# Fitting a nanobody to a helix and strand surface of glutaredoxin

This site on glutaredoxin poses a mixed chemical problem. A helical stretch places acidic side chains beside hydrophobic ones, while neighbouring strands offer tryptophan rings and polar backbone groups. A binder has to cover the greasy parts without leaving the polar ones short of partners. All structures and binding effects described here come from computation, not from experiment.

Target sequence: MIREDLRGLKPLMAEPLSVVMWTAPGCAHCRRTESMLARHEVPVSTQPLDDDILEFADSMGFREAPVVLGVRPDGTSTWWAGLDFGKIAEFVGLARKAADHV

Starting nanobody: QVQLVESGGGLVQPRGSLRLSCAASGFTFDIIFMSWYRQAPGKEREMVSTIMRLGSSTNYSDSVKGRFTISRDNAKNTVYLHMNSLKPEDTAVYYCNAISLYETPWGQGTQVTVSS

Backbone model:
């Protein structure tokens, strides 16, 4: 049964803001990154580095953990590795803007 | 830019099977992951399955493990969701998403309805 409320519905918008971190055991930079983002209510999902993401990281020239994906509300994305205060500050700022539109 | 088009949705009986397709076009070489999400009426959108474009890495939500399989056809730039043992709880709009180097586009969605 196809519900009539689905006729003509526009696709759902991309998630407004998200961060995905791939982490290594005992990674101080991973803990700092996660803590700074979580303190400012940036949505963060973490998972362990695996062989496939390590191959991707190598192809990008990334040599340190965490490997991080940031997805912005406009649907653009950026990747970084290690502790990057500039990227953290960017996403903290984006989270503040998202909260203000609530 | 990357564009995604889903297809294969429809009405199916419980315990039935269905195959969804997500065809990617444009800057497809930038794609790192392709994923299926779903959203039932009144519920939050949830991840169903993810596949890495280059590699064997796949992931499934607990609610679909053992019933759904994600696969990829590199020649067609297409990702499939093979859905088996369908339940009324699987009724939702299914969305394809790509995570690329620079963008995270979404498809328009395809309706899957599992009759009771």
């Amino acid at each position: 049964m196809i519900r009539e409320d689905l006729r003509g519905l526009k696709p759902l918008m991309a998630e407004p803001l998200s961060v995905v971190m791939w982490t290594a055991p005992g990674c101080a930079h991973c803990r700092r990154t996660e803590s700074m983002l979580a303190r400012h209510e940036v949505p963060v999902s973490t998972q362990p580095l695996d062989d496939d993401i390590l191959e991707f990281a190598d192809s990008m020239g990334f040599r340190e953990a965490p490997v991080v994906l940031g997805v912005r509300p406009d649907g653009t994305s950026t990747w970084w590795a290690g502790l990057d205060f500039g990227k953290i500050a960017e996403f903290v700022g984006l989270a503040r803007k998202a909260a203000d539109h609530v | 830019q990357v564009q995604l088009v889903e297809s294969g949705g429809g009405l199916v009986q419980p315990r039935g099977s269905l195959r969804l397709s997500c065809a990617a076009s444009g800057f497809t070489f930038d794609i790192i992951f392709m994923s299926w999400y779903r959203q039932a009426p009144g519920k939050e959108r949830e991840m169903v399955s993810t596949i890495m474009r280059l590699g064997s890495s796949t992931n499934y939500s607990d609610s679909v493990k053992g019933r759904f399989t994600i696969s990829r056809d590199n020649a067609k730039n297409t990702v499939y969701l093979h859905m088996n043992s369908l339940k009324p709880e699987d009724t939702a709009v299914y969305y394809c998403n790509a995570i690329s180097l620079y963008e995270t586009p979404w498809g328009q969605g395809t309706q899957v309805t599992v009759s009771s």

At the start, the binder's CDR1 loop sets Ile32 and Phe33 against hydrophobic target residues, CDR2 meets the helix around target Asp52, and CDR3 hydrogen-bonds along target Gly75, Ser77 and Trp79. Each mutant is built on, and compared with, the current lead, meaning the best design so far.

## M52W/L54K/I99V

M52W/L54K/I99V seems to help predicted binding. In CDR2, Met52 lies against target Asp52 and Phe56, whereas the broader Trp52 covers Asp52 and Ile53. Binder Lys54 grazes target Glu55, where leucine had no stable partner. In CDR3, Val99 keeps target Leu69 and adds Trp79. Binder Ser57 trades a backbone hydrogen bond to target Asp52 for a side-chain one. No replacement can be credited alone, and all three enter the current lead.

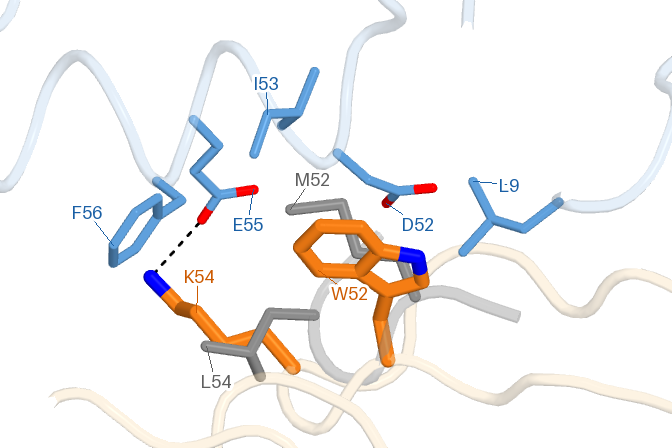
M52W/L54K near target Asp52, Ile53, Glu55 and Phe56, with old side chains gray, new ones orange and target residues blue. Only one of the repeated predictions is pictured each time, with dashes for its possible hydrogen bonds; the discussion ignores those that don't recur across predictions.

## I32L/S56N

With I32L/S56N, the nanobody is predicted to bind far more loosely. In the current lead, Ile32 rests on target Phe56 and Trp79, and binder Ser56 only brushes target Asp52. Leucine's different branching may suit those rings poorly, but the mutant cannot be placed reliably, so the cause stays open. Neither replacement is kept.

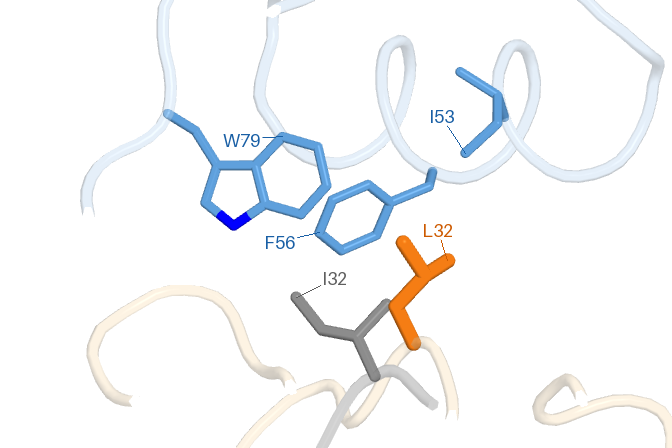
I32L beside target Ile53, Phe56 and Trp79.

## F33M/W52R/L101V

Under F33M/W52R/L101V, predicted affinity drops sharply, and the current lead stands. Binder Phe33 normally meets target Trp22, binder Trp52 covers the helix, and binder Leu101 nestles against target Phe56 and Met60. No dependable binding mode emerges for the mutant. Removing two aromatic side chains and shortening the leucine plausibly costs too much hydrophobic packing.

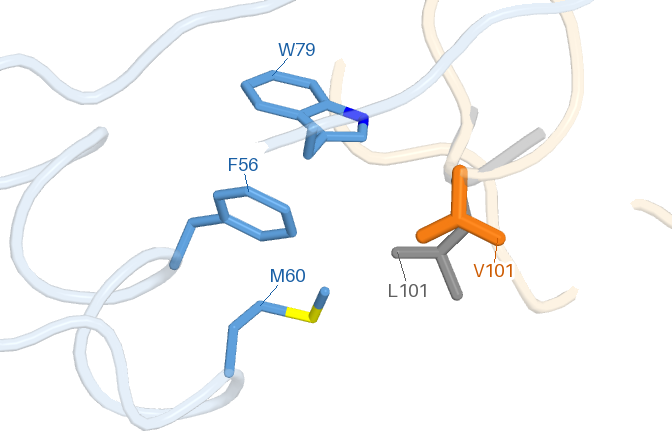
L101V laid onto the earlier design's pose, with target Phe56, Met60 and Trp79.

## V99I/E103D

Our model suggests that V99I/E103D hinders recognition of the target. Restoring isoleucine at binder position 99 keeps target Leu69 but loses Trp79 as the nanobody shifts. Binder Asp103 bonds to target Ser77 through its backbone, just as glutamate does. Either CDR3 replacement could be responsible, and both are dropped.

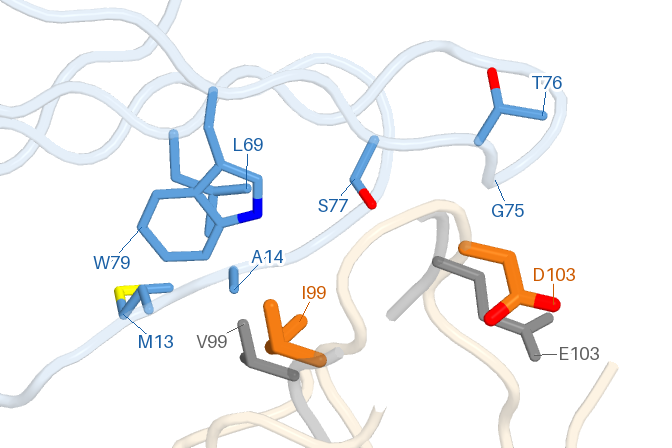
V99I/E103D with target Leu69, Ser77 and Trp79.

## F29S/I32V

In the predictions, F29S/I32V appears to help binding. Binder position 29 has no lasting target contact as either residue, and Val32 touches target Phe56 and Trp79 just as isoleucine does. The contacts therefore do not explain the gain, though the smaller branched side chain evidently still reaches the rings. Both CDR1 replacements join the current lead.

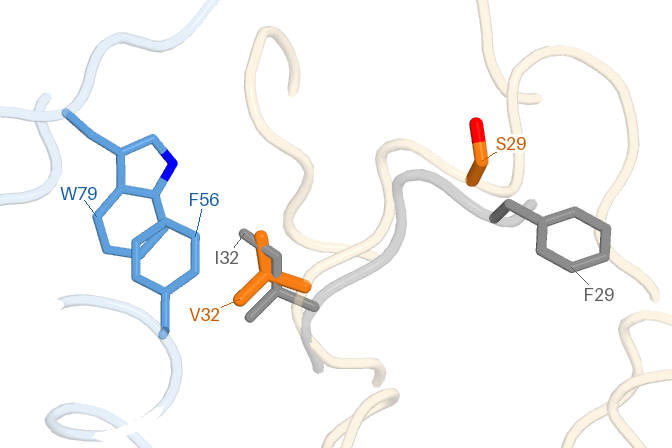
F29S/I32V with target Phe56 and Trp79.

## T104V

The T104V mutant is predicted to bind more tightly and becomes the current lead. Both threonine and valine at this CDR3 position lean on target Val71 and share a main-chain hydrogen bond with target Gly75. Valine has nearly the same shape, with a methyl in place of the hydroxyl, which probably suits its nonpolar neighbour better. The gain belongs to this one replacement, and it comes even though the binder shifts and its Val32 leaves target Trp79.

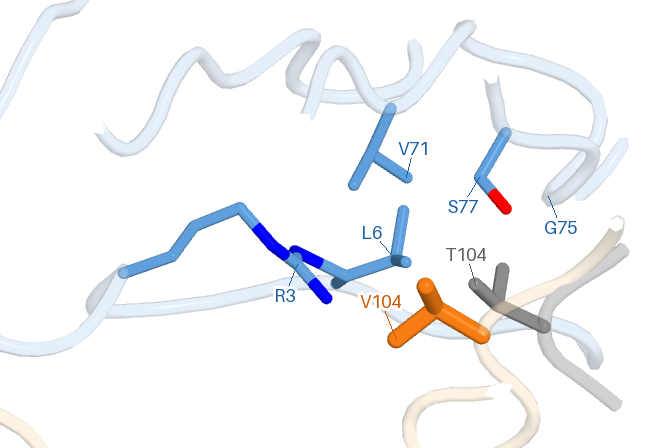
T104V beside target Val71, Gly75 and Ser77.

## F33V

Under F33V, computed affinity falls steeply. Binder Phe33 sits against target Trp22, but Val33 merely skims target Leu12. The nanobody moves, bringing its framework residues Tyr37 and Met47 onto the target stretch from Lys10 to Leu12. These new contacts do not compensate, which suggests that the phenyl ring helps seat the binder. Phe33 stays.

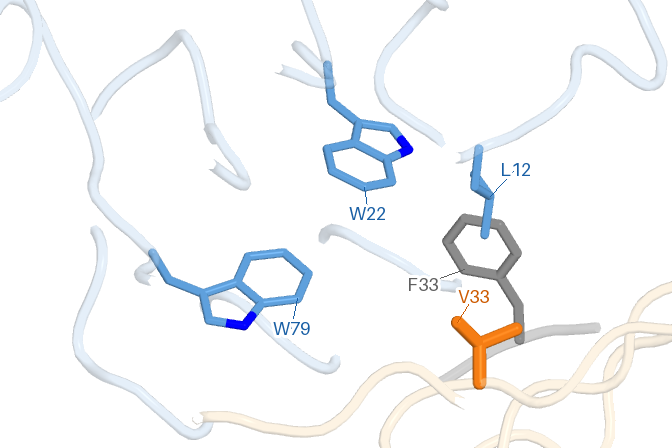
F33V with target Leu12, Trp22 and Trp79.

## T28I/V99I/E103D

Our model indicates that T28I/V99I/E103D impairs recognition, so it is set aside. Binder position 28 has no persistent partner before or after. This time Ile99 retains both target Leu69 and Trp79, and binder Asp103 preserves the backbone bond to target Ser77. The contacts leave the decline unexplained, and they caution against blaming the earlier V99I/E103D result on losing Trp79.

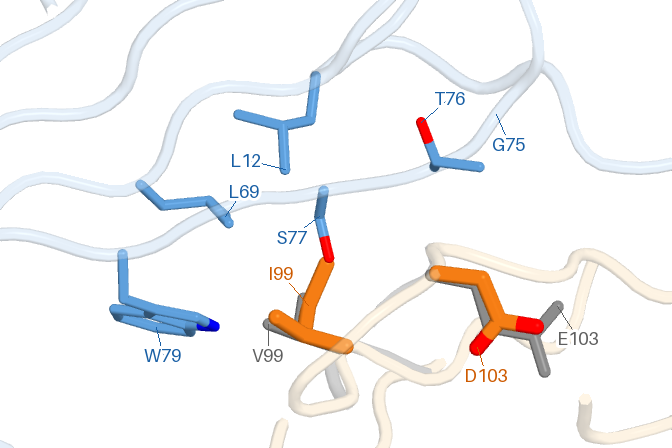
V99I/E103D near target Leu69, Thr76, Ser77 and Trp79.

## K54N/L101S/V104E

K54N/L101S/V104E seems to hurt predicted binding badly and is discarded. In the current lead, Lys54 now lies against target Glu55, while binder Leu101 and Val104 cover target Phe56, Met60 and Val71. The mutant has no trustworthy placement. A small polar serine and a charged glutamate would probably both match those nonpolar patches poorly.

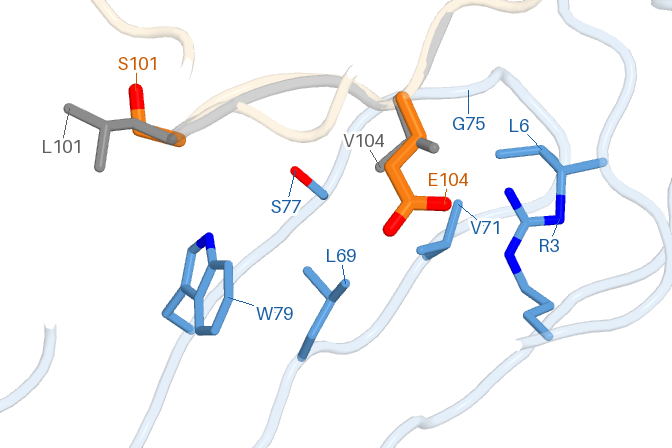
L101S/V104E superimposed on the earlier design's pose, with target Val71, Gly75, Ser77 and Trp79.

## S100W/V104F

With S100W/V104F, binding is expected to be much looser, and the current lead is unchanged. Its Ser100 and Val104 make backbone hydrogen bonds to target Trp79 and Gly75, respectively. Such bonds need close approach, so large rings might crowd CDR3 away from the strand. The mutant's geometry is too uncertain to confirm this.

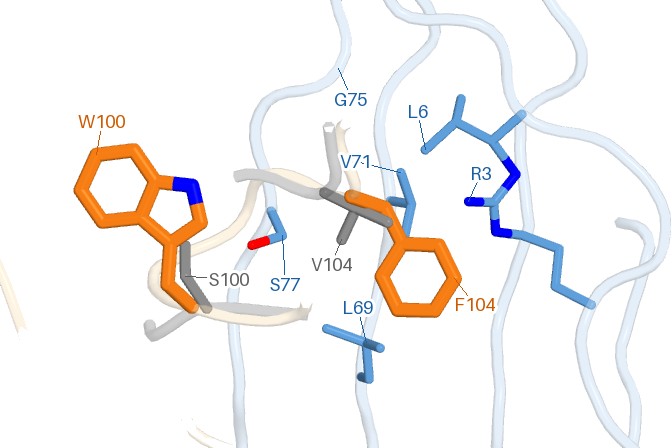
S100W/V104F laid onto the earlier design's pose, near target Leu69, Val71, Gly75 and Ser77.

## W52K/S57N/L101M

Under W52K/S57N/L101M, modelled affinity goes far down, and nothing carries forward. The replacements alter the binder's ring over target Asp52 and Ile53, its hydroxyl bonded to Asp52, and its leucine against target Phe56 and Met60. No convincing complex results. A positive charge near an acid may look attractive, but it does not rescue this combination.

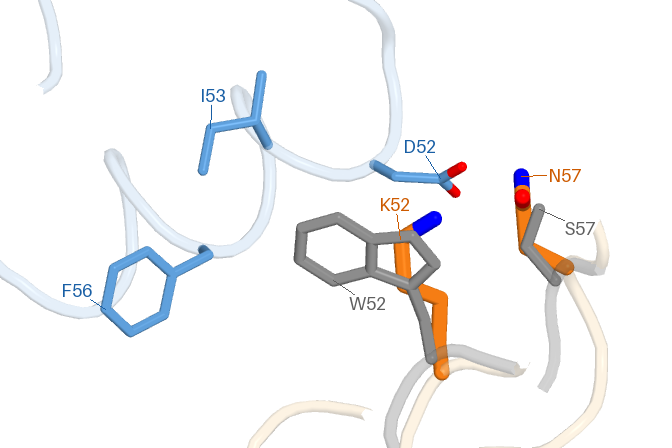
W52K/S57N overlaid on the earlier design's pose, with target Asp52, Ile53 and Phe56.

## F33Y/W52Y/E103L

Our model suggests that F33Y/W52Y/E103L greatly hinders recognition. Binder Tyr33 still meets target Trp22. Binder Tyr52 keeps the tryptophan's partners and adds a hydrogen bond to target Trp22, while binder Leu103 gains target Thr76. The nanobody shifts, and its Lys54 leaves target Glu55, but the contacts hardly account for so large a loss. Added contacts need not mean a better design, and the current lead stays.

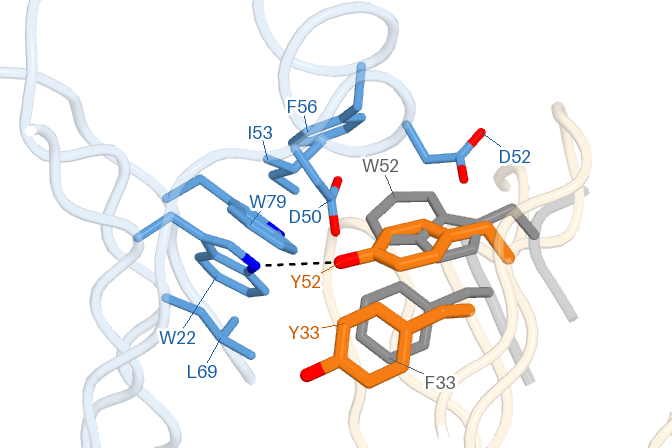
F33Y/W52Y among target Trp22, Asp52, Ile53 and Phe56.

## K54R/L101P/Y102F

K54R/L101P/Y102F appears to damage computed binding severely and is not adopted. Binder Arg54 gains a salt bridge to target Glu55, and binder Phe102 keeps tyrosine's main-chain bond with target Ser77. Binder Pro101, however, gives up leucine's packing against target Phe56 and Met60, and the complex rearranges. That loss, perhaps with proline's restricted backbone, may outweigh the new charge pair.

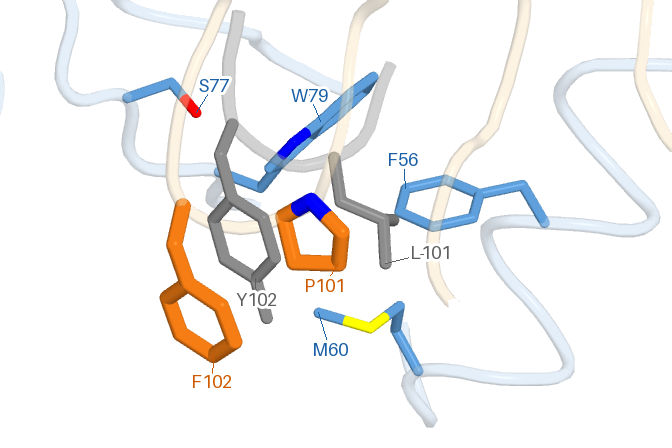
L101P/Y102F with target Phe56, Met60, Ser77 and Trp79.

## F33M/E103D

The F33M/E103D mutant is predicted to bind more loosely, so the current lead remains. Binder Met33 preserves the contact with target Trp22, and binder Asp103 the bond to target Ser77, but the nanobody moves and its Lys54 parts from target Glu55. Every mutant so far containing E103D fares worse, which casts suspicion on the shorter acid without isolating it.

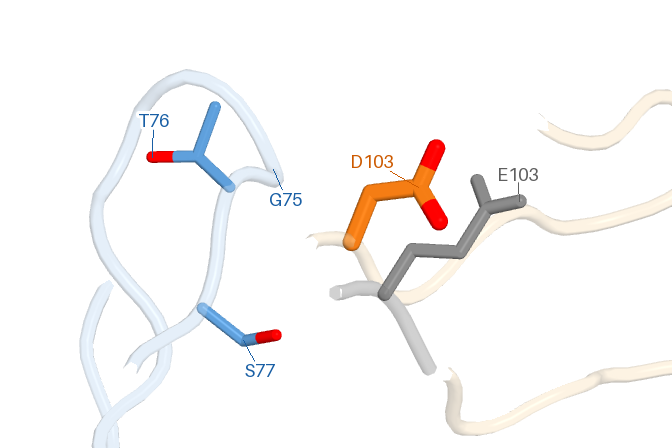
E103D beside target Gly75, Thr76 and Ser77.

## S57P/S100H/L101P

Under S57P/S100H/L101P, expected affinity plunges, and the mutant is dropped. Proline cannot supply the hydroxyl that binder Ser57 offers target Asp52, nor the reach of binder Leu101 toward the helix. Histidine adds bulk where binder Ser100 bonds through its backbone to target Trp79. Any of these could matter, as the mutant finds no reliable orientation.

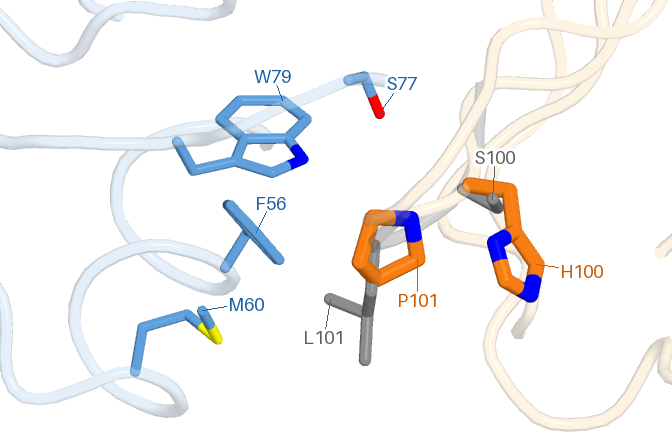
S100H/L101P placed on the earlier design's pose, with target Phe56, Met60, Ser77 and Trp79.

## L101F/E103I

Our model points to much poorer recognition with L101F/E103I. Binder Phe101 keeps target Met60 but exchanges Phe56 for Trp79 as the nanobody repositions. Binder Ile103 adds contact with target Thr76 and retains the bond to Ser77. Position 101 may need leucine's shape as well as its hydrophobicity, although losing the binder's glutamate could also contribute. Neither replacement is retained.

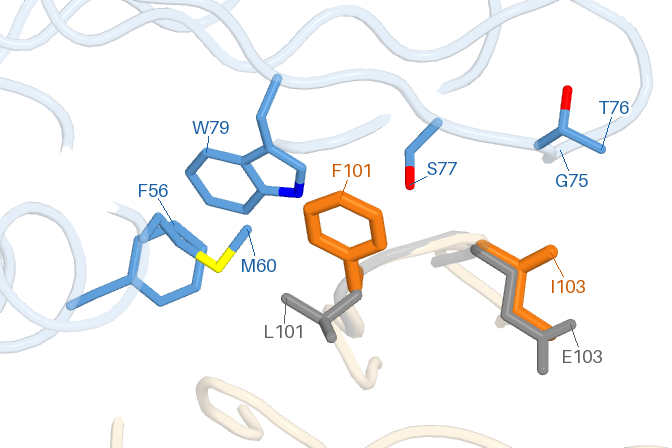
L101F/E103I with target Phe56, Met60, Thr76 and Trp79.

## V32T/N97F

V32T/N97F seems to hurt modelled binding greatly, leaving the current lead in place. Threonine puts a hydroxyl where binder Val32 touches target Phe56, the reverse of the chemical change in T104V. Binder Asn97 has no consistent target contact, but a ring there might disturb CDR3. Without a credible structure for the mutant, both ideas remain conjecture.

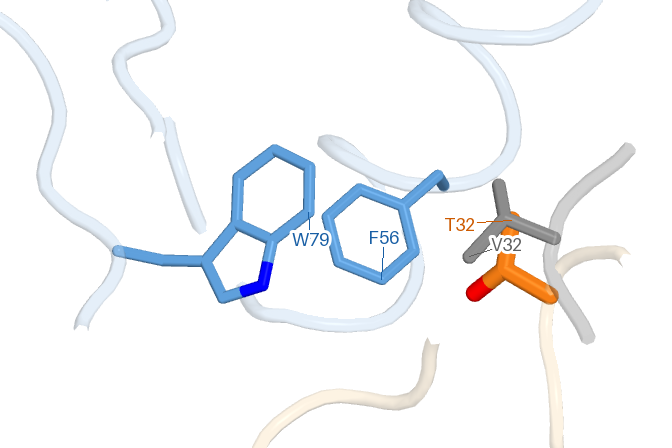
V32T near target Phe56 and Trp79.

## What this target asks of a binder

The best design overall carries F29S/I32V/M52W/L54K/I99V/T104V. It is predicted to be far better than the starting nanobody, with moderate confidence in its interface.

Final sequence: QVQLVESGGGLVQPRGSLRLSCAASGFTSDIVFMSWYRQAPGKEREMVSTIWRKGSSTNYSDSVKGRFTISRDNAKNTVYLHMNSLKPEDTAVYYCNAVSLYEVPWGQGTQVTVSS

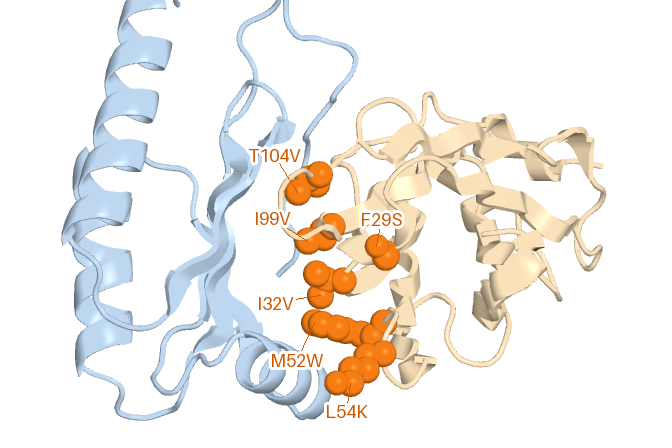
The whole final complex, with the target pale blue, the binder pale orange and side chains that differ from the start as orange spheres.

The predictions favor a CDR3 whose backbone, at Ser100 and from Tyr102 to Val104, hydrogen-bonds to target Trp79, Ser77 and Gly75. Around these bonds they favor compact aliphatic side chains: binder Val99 on target Leu69 and Trp79, binder Leu101 on target Phe56 and Met60, and binder Val104 on target Val71.

In CDR1, the preferred residues are a small hydrophobic Val32 against target Phe56 and an aromatic Phe33 against target Trp22. In CDR2, they are a broad Trp52 over target Asp52 and Ile53, a Ser57 hydroxyl for target Asp52, and Lys54 alongside target Glu55. Only the preferences at binder positions 33 and 104 rest on single replacements, and the rest are inferred from combinations.

The predictions argue against shrinking binder Phe33 to valine. They also disfavor combinations that replace its Leu101 or Glu103, put a positive charge at position 52, add bulk at 100, or bring polar groups to 32 or 104, even in cases where a new salt bridge or hydrogen bond appears.